Side-Chain Changes in a Minibinder for a Trigger Factor Domain

The binder covers a mostly helical surface where leucines, isoleucines and aromatic rings lie among glutamines and charged side chains, with a short strand alongside. This surface belongs to the target, a trigger factor C-terminal domain-containing protein from Bacillota. Every structure and outcome here is a computed prediction, with nothing measured in an experiment.

Target sequence: MKLKNKQILEAQQALGKLLNINLPVKQAYHIKKTLESIKKQIMFIDEQRKDLIKKYGVEKEDGNFEIPADEKEKREKFFTEYESLLGIEEEIDVRKLTLDDLERVELTANEIETIEFMIEVSE

Starting minibinder, 81 residues: MNILFSFLGFSPEDLKNEESFAKAIKKQLKKYENMPLSDRELKLFLFLLFQAVFSYFGIEDYSKAVKSPAYKVVEDFKNRH

Each round makes one change to the running best, initially the starting design, and is judged against it. A change is carried forward only where stated.

1. Problem: Binder Leu48, in helix 4, rests against the target's Phe78, Phe79 and Tyr82. How does Leu48Trp fare among these rings? Solution: The change is computed to be unfavorable. Tryptophan reaches target Arg49 and Ile53 but leaves Phe79, and binder helix 1 loses its hydrogen bonds to target Phe65. The larger ring may crowd that helix.

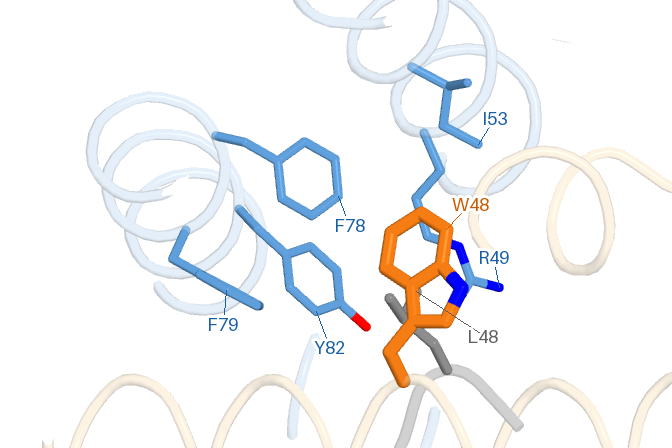
Leu48Trp with target Arg49, Ile53, Phe78, Phe79 and Tyr82, showing the old side chain in gray, the new in orange and target residues in blue. In every panel, a dashed line is a polar contact in that particular model; the discussion ignores those that don't recur across predictions.

2. Problem: In helix 1, binder Leu4 touches target Arg49 and Ile53. What does Leu4Met do? Solution: Predicted binding is about the same. Methionine keeps both partners, so either nonpolar chain seems adequate.

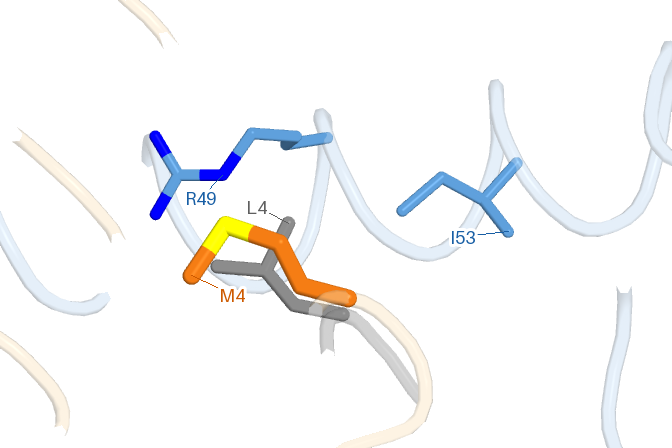
Leu4Met beside target Arg49 and Ile53.

3. Problem: Binder Glu41, in helix 4, forms a salt bridge with target Arg75, touches Phe79 and lies near the like-charged Glu76. What follows from Glu41Trp? Solution: The change is computed to be neutral. Tryptophan lies against target Arg75 and Phe79, and binder Arg40 pairs with target Glu76, perhaps offsetting the lost bridge.

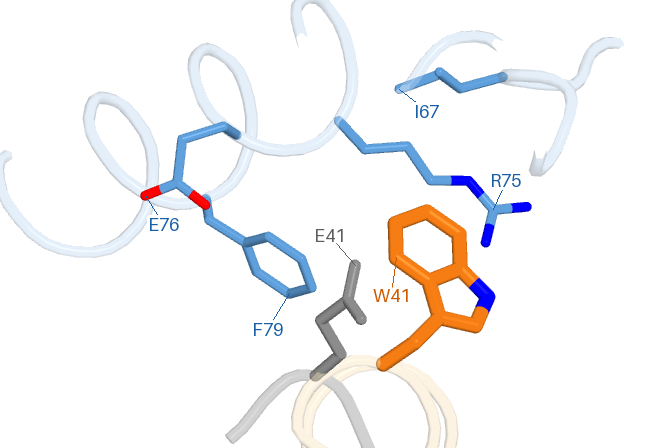
Glu41Trp with target Arg75, Glu76 and Phe79.

4. Problem: Binder Phe7, in helix 1, contacts target Ile53, Glu66, Ile67 and Phe78, with backbone hydrogen bonds to Phe65 and Ile67. How does Phe7Met compare? Solution: It is expected to bind about equally well. Methionine retains target Ile53, Ile67 and Phe78 and the bond to Ile67, which apparently suffices.

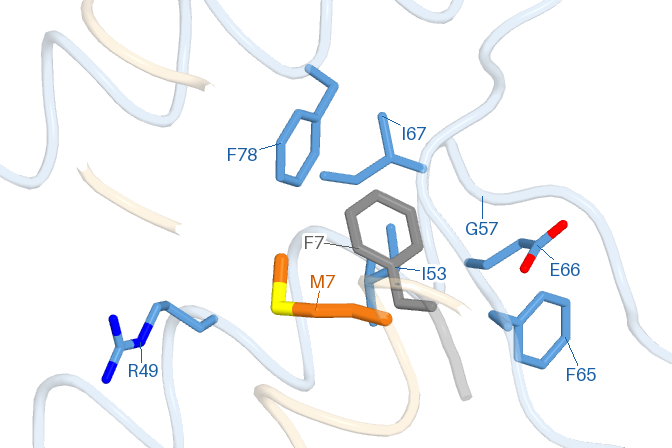
Phe7Met among target Ile53, Phe65, Ile67 and Phe78.

5. Problem: Binder Tyr62, in helix 5, hydrogen-bonds to target Gln12 and touches Leu35. What is the effect of Tyr62Leu? Solution: The change is predicted to stabilize the complex and joins the running best. Leucine sits against target Gln12, without the hydrogen bond or the Leu35 contact, while binder Arg40 trades target Thr80 for a salt bridge with Glu76. A compact nonpolar chain may fit position 62 more comfortably.

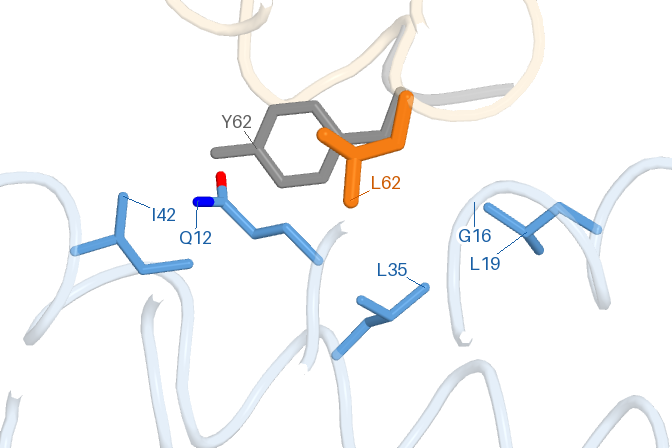
Tyr62Leu near target Gln12, Gly16, Leu19 and Leu35.

6. Problem: Binder Phe7 still meets target Ile53, Glu66, Ile67 and Phe78. What happens with Phe7Ala? Solution: Computed binding hardly moves. Alanine touches target Ile53 and Ile67 and makes backbone hydrogen bonds to Phe65 and Ile67, suggesting that the ring is dispensable.

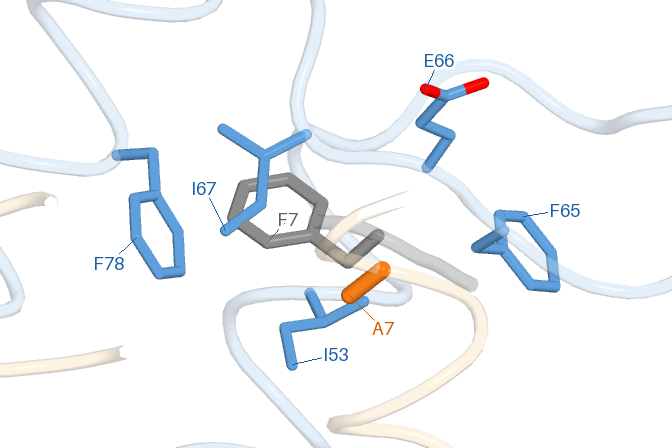
Phe7Ala with target Ile53, Phe65, Ile67 and Phe78.

7. Problem: Binder Arg40, in helix 4, forms salt bridges with target Glu76 and Glu83. Where does Arg40His leave the design? Solution: Its predicted stability is essentially unchanged. Histidine hydrogen-bonds to target Glu83, so a polar contact may serve as well as the charge pairs.

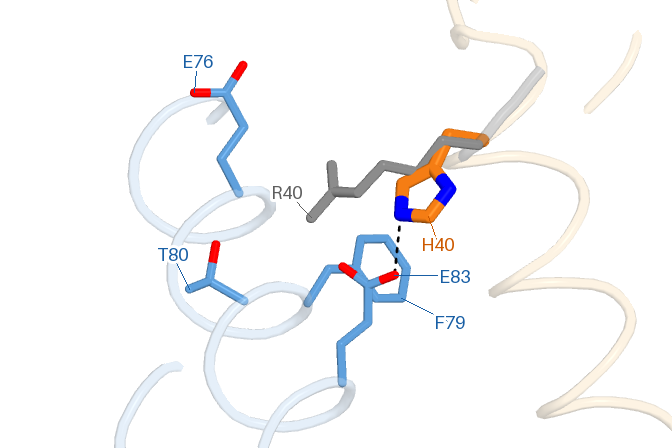
Arg40His facing target Glu76, Thr80 and Glu83.

8. Problem: Binder Leu62 leans on target Gln12. What does Leu62Ala bring? Solution: This variant is expected to be a weaker binder. Alanine only grazes target Gln12 and Gly16, and binder Gln51 loses its hydrogen bond to that glutamine. A methyl group probably fills too little space.

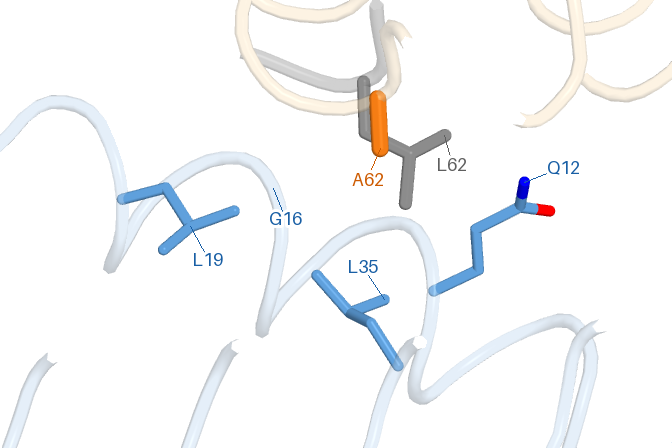
Leu62Ala near target Gln12 and Gly16.

9. Problem: With binder Leu62 again resting on target Gln12, how does Leu62Lys fare? Solution: It is predicted to destabilize the complex greatly. Lysine touches and hydrogen-bonds to target Gln12, so these contacts alone do not explain the drop. One plausible cost is partly shielding a charge from water.

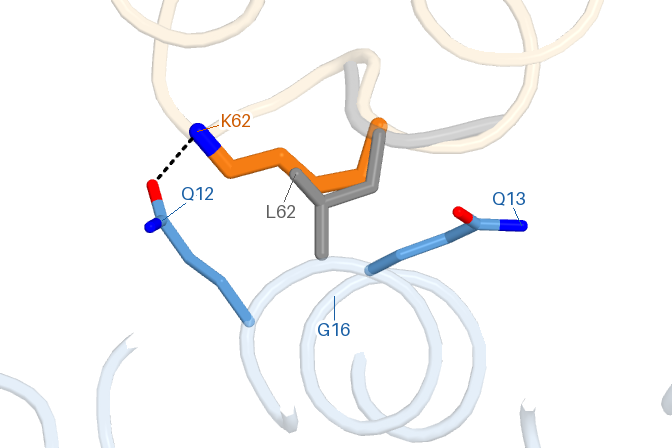
Leu62Lys with target Gln12, Gln13 and Gly16, the old binder superimposed on the new pose.

10. Problem: Binder Phe50, in helix 4, just brushes target Gln13. What comes of Phe50Val? Solution: The change is computed to make little difference. Valine has no lasting target contact, and the salt bridge from binder Glu75 to target Lys17 disappears. Neither ring nor bridge appears essential.

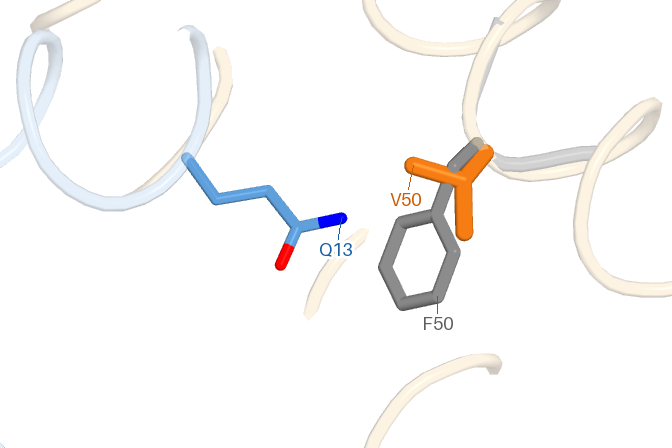
Phe50Val beside target Gln13.

11. Problem: What if Leu62Thr replaces the binder leucine that meets target Gln12? Solution: A weaker binder is expected. Threonine hydrogen-bonds to target Gln12, while binder Gln51 stops doing so. Tyrosine, lysine and threonine all make such a bond and all trail leucine, suggesting that nonpolar fit matters more here.

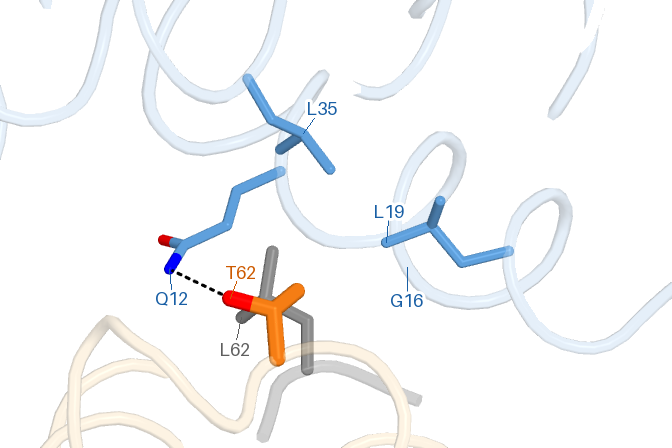
Leu62Thr near target Gln12, Gly16, Leu19 and Leu35.

12. Problem: From a loop, binder Leu37 scarcely reaches target Arg75. What does Leu37Tyr do? Solution: Predicted binding stays about level. Tyrosine makes fuller contact with the arginine, but perhaps too near the edge of the interface to matter.

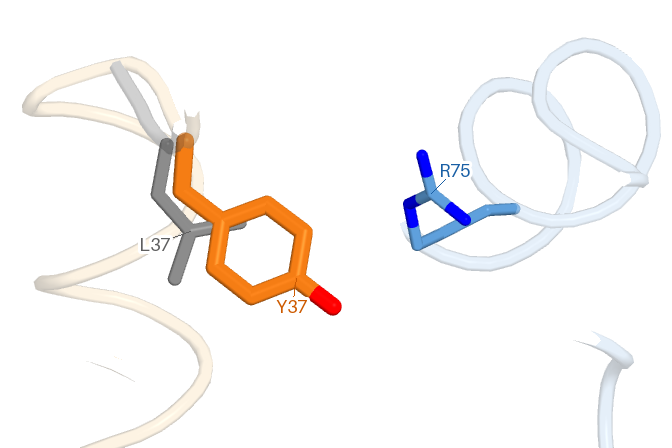
Leu37Tyr beside target Arg75.

13. Problem: Binder Glu75, in helix 6, forms a salt bridge with target Lys17 and lies near target Glu111. How does Glu75Leu turn out? Solution: The change is computed to be favorable and enters the running best alongside Tyr62Leu. Leucine makes no consistent contact with the target. The gain may come from ending a repulsion with target Glu111 that outweighs the bridge.

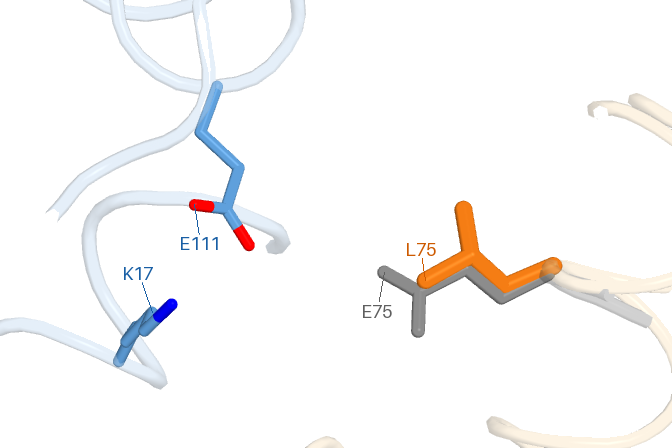
Glu75Leu with target Lys17 and Glu111.

14. Problem: Binder Ser63, in helix 5, touches target Leu19 and has a backbone hydrogen bond to Asn20. What follows from Ser63Ala? Solution: A comparable binder is expected. Both interactions persist, presumably because neither needs the hydroxyl.

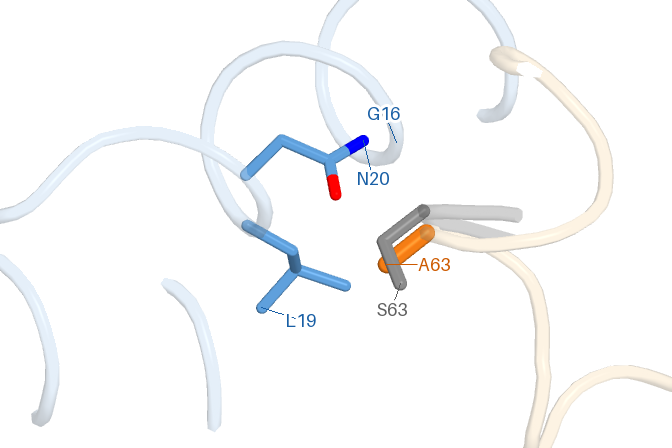
Ser63Ala near target Gly16, Leu19 and Asn20.

15. Problem: Binder Glu41 still pairs with target Arg75, close to Glu76 and Phe79. What does the charge reversal Glu41Lys do? Solution: It is predicted to destabilize the complex. Lysine keeps only target Phe79, and binder Phe45 loses touch with target Arg75. Since tryptophan gives up the same bridge without penalty, the likelier trouble is a positive charge beside that arginine.

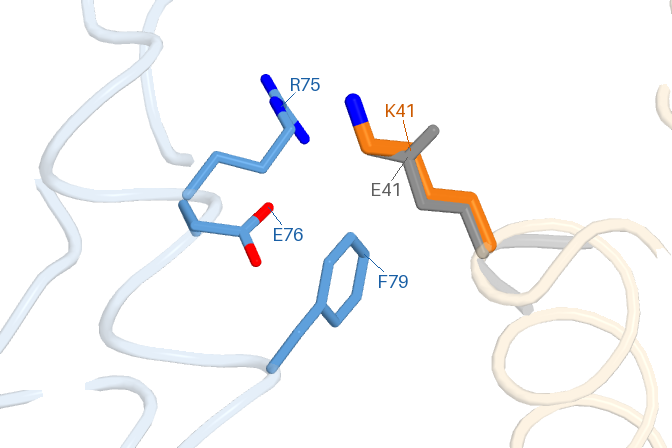
Glu41Lys with target Arg75, Glu76 and Phe79.

16. Problem: Binder Tyr71, in helix 6, lies against target Gln13. How does Tyr71Phe compare? Solution: Removing the hydroxyl is computed to be unfavorable. Phenylalanine still meets target Gln13, so the contacts offer no clear explanation. The tyrosine hydrogen-bonds to that glutamine in the starting design, hinting at a polar role, though the running best lacks this bond.

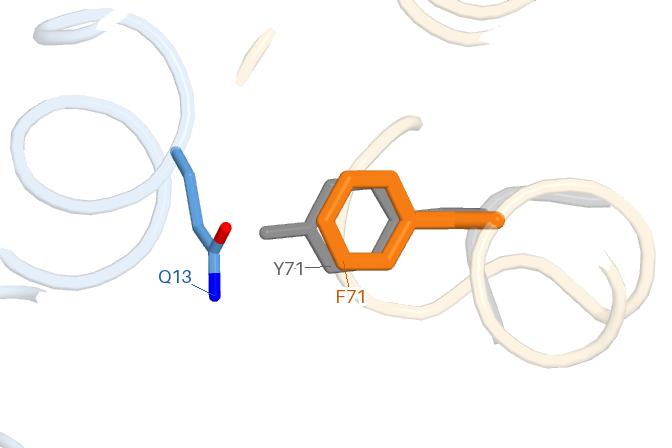
Tyr71Phe beside target Gln13.

17. Problem: Binder Lys67, in helix 5, contacts target Asn20. What is the effect of Lys67Asn? Solution: The modelled complex is about as stable as before. The shorter chain hardly reaches target Asn20, so that contact probably contributes little.

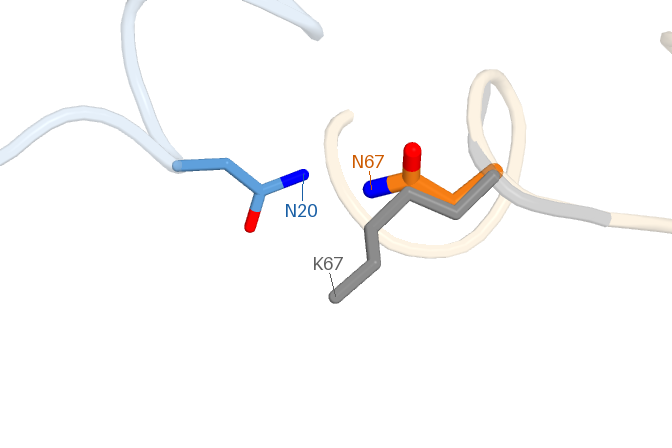
Lys67Asn beside target Asn20.

The best design overall carries Tyr62Leu and Glu75Leu. It is expected to be a much stronger binder than the starting design, and its interface is predicted with confidence.

Final sequence: MNILFSFLGFSPEDLKNEESFAKAIKKQLKKYENMPLSDRELKLFLFLLFQAVFSYFGIEDLSKAVKSPAYKVVLDFKNRH

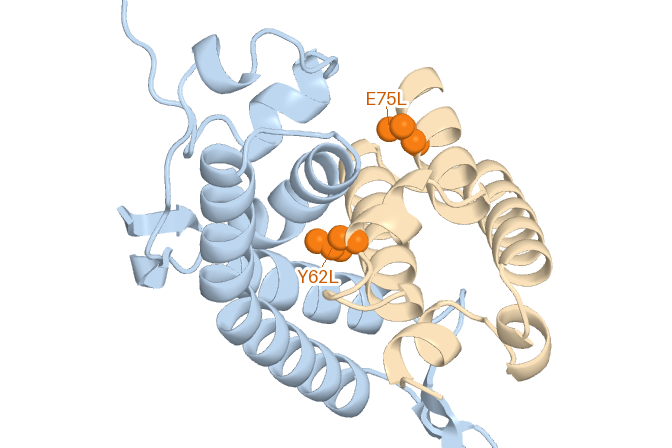
The whole final complex, with the target in pale blue, the binder in pale orange and the changed side chains, Leu62 and Leu75, as orange spheres.

What, then, does this target want? The predictions favor a medium-sized nonpolar side chain at binder position 62, against target Gln12, and leucine over glutamate at position 75, near target Glu111. They also prefer leucine to tryptophan at binder position 48 and tyrosine to phenylalanine at 71.

Much of the remaining modelled interface goes untested. Binder Ile3 meets target Ile53, binder Leu44, Phe45 and Phe47 cover the patch around target Phe79 and Tyr82, and binder Gln51, Phe54 and Val66 line the helix bearing target Gln12 and Gln13. Binder positions 4, 7, 37, 40, 50, 63 and 67 tolerate the replacements tried, without gain.

Above all, the predictions argue against lysine at binder position 62. They also disfavor small or hydroxyl-bearing side chains there, and a positive charge at position 41, facing target Arg75.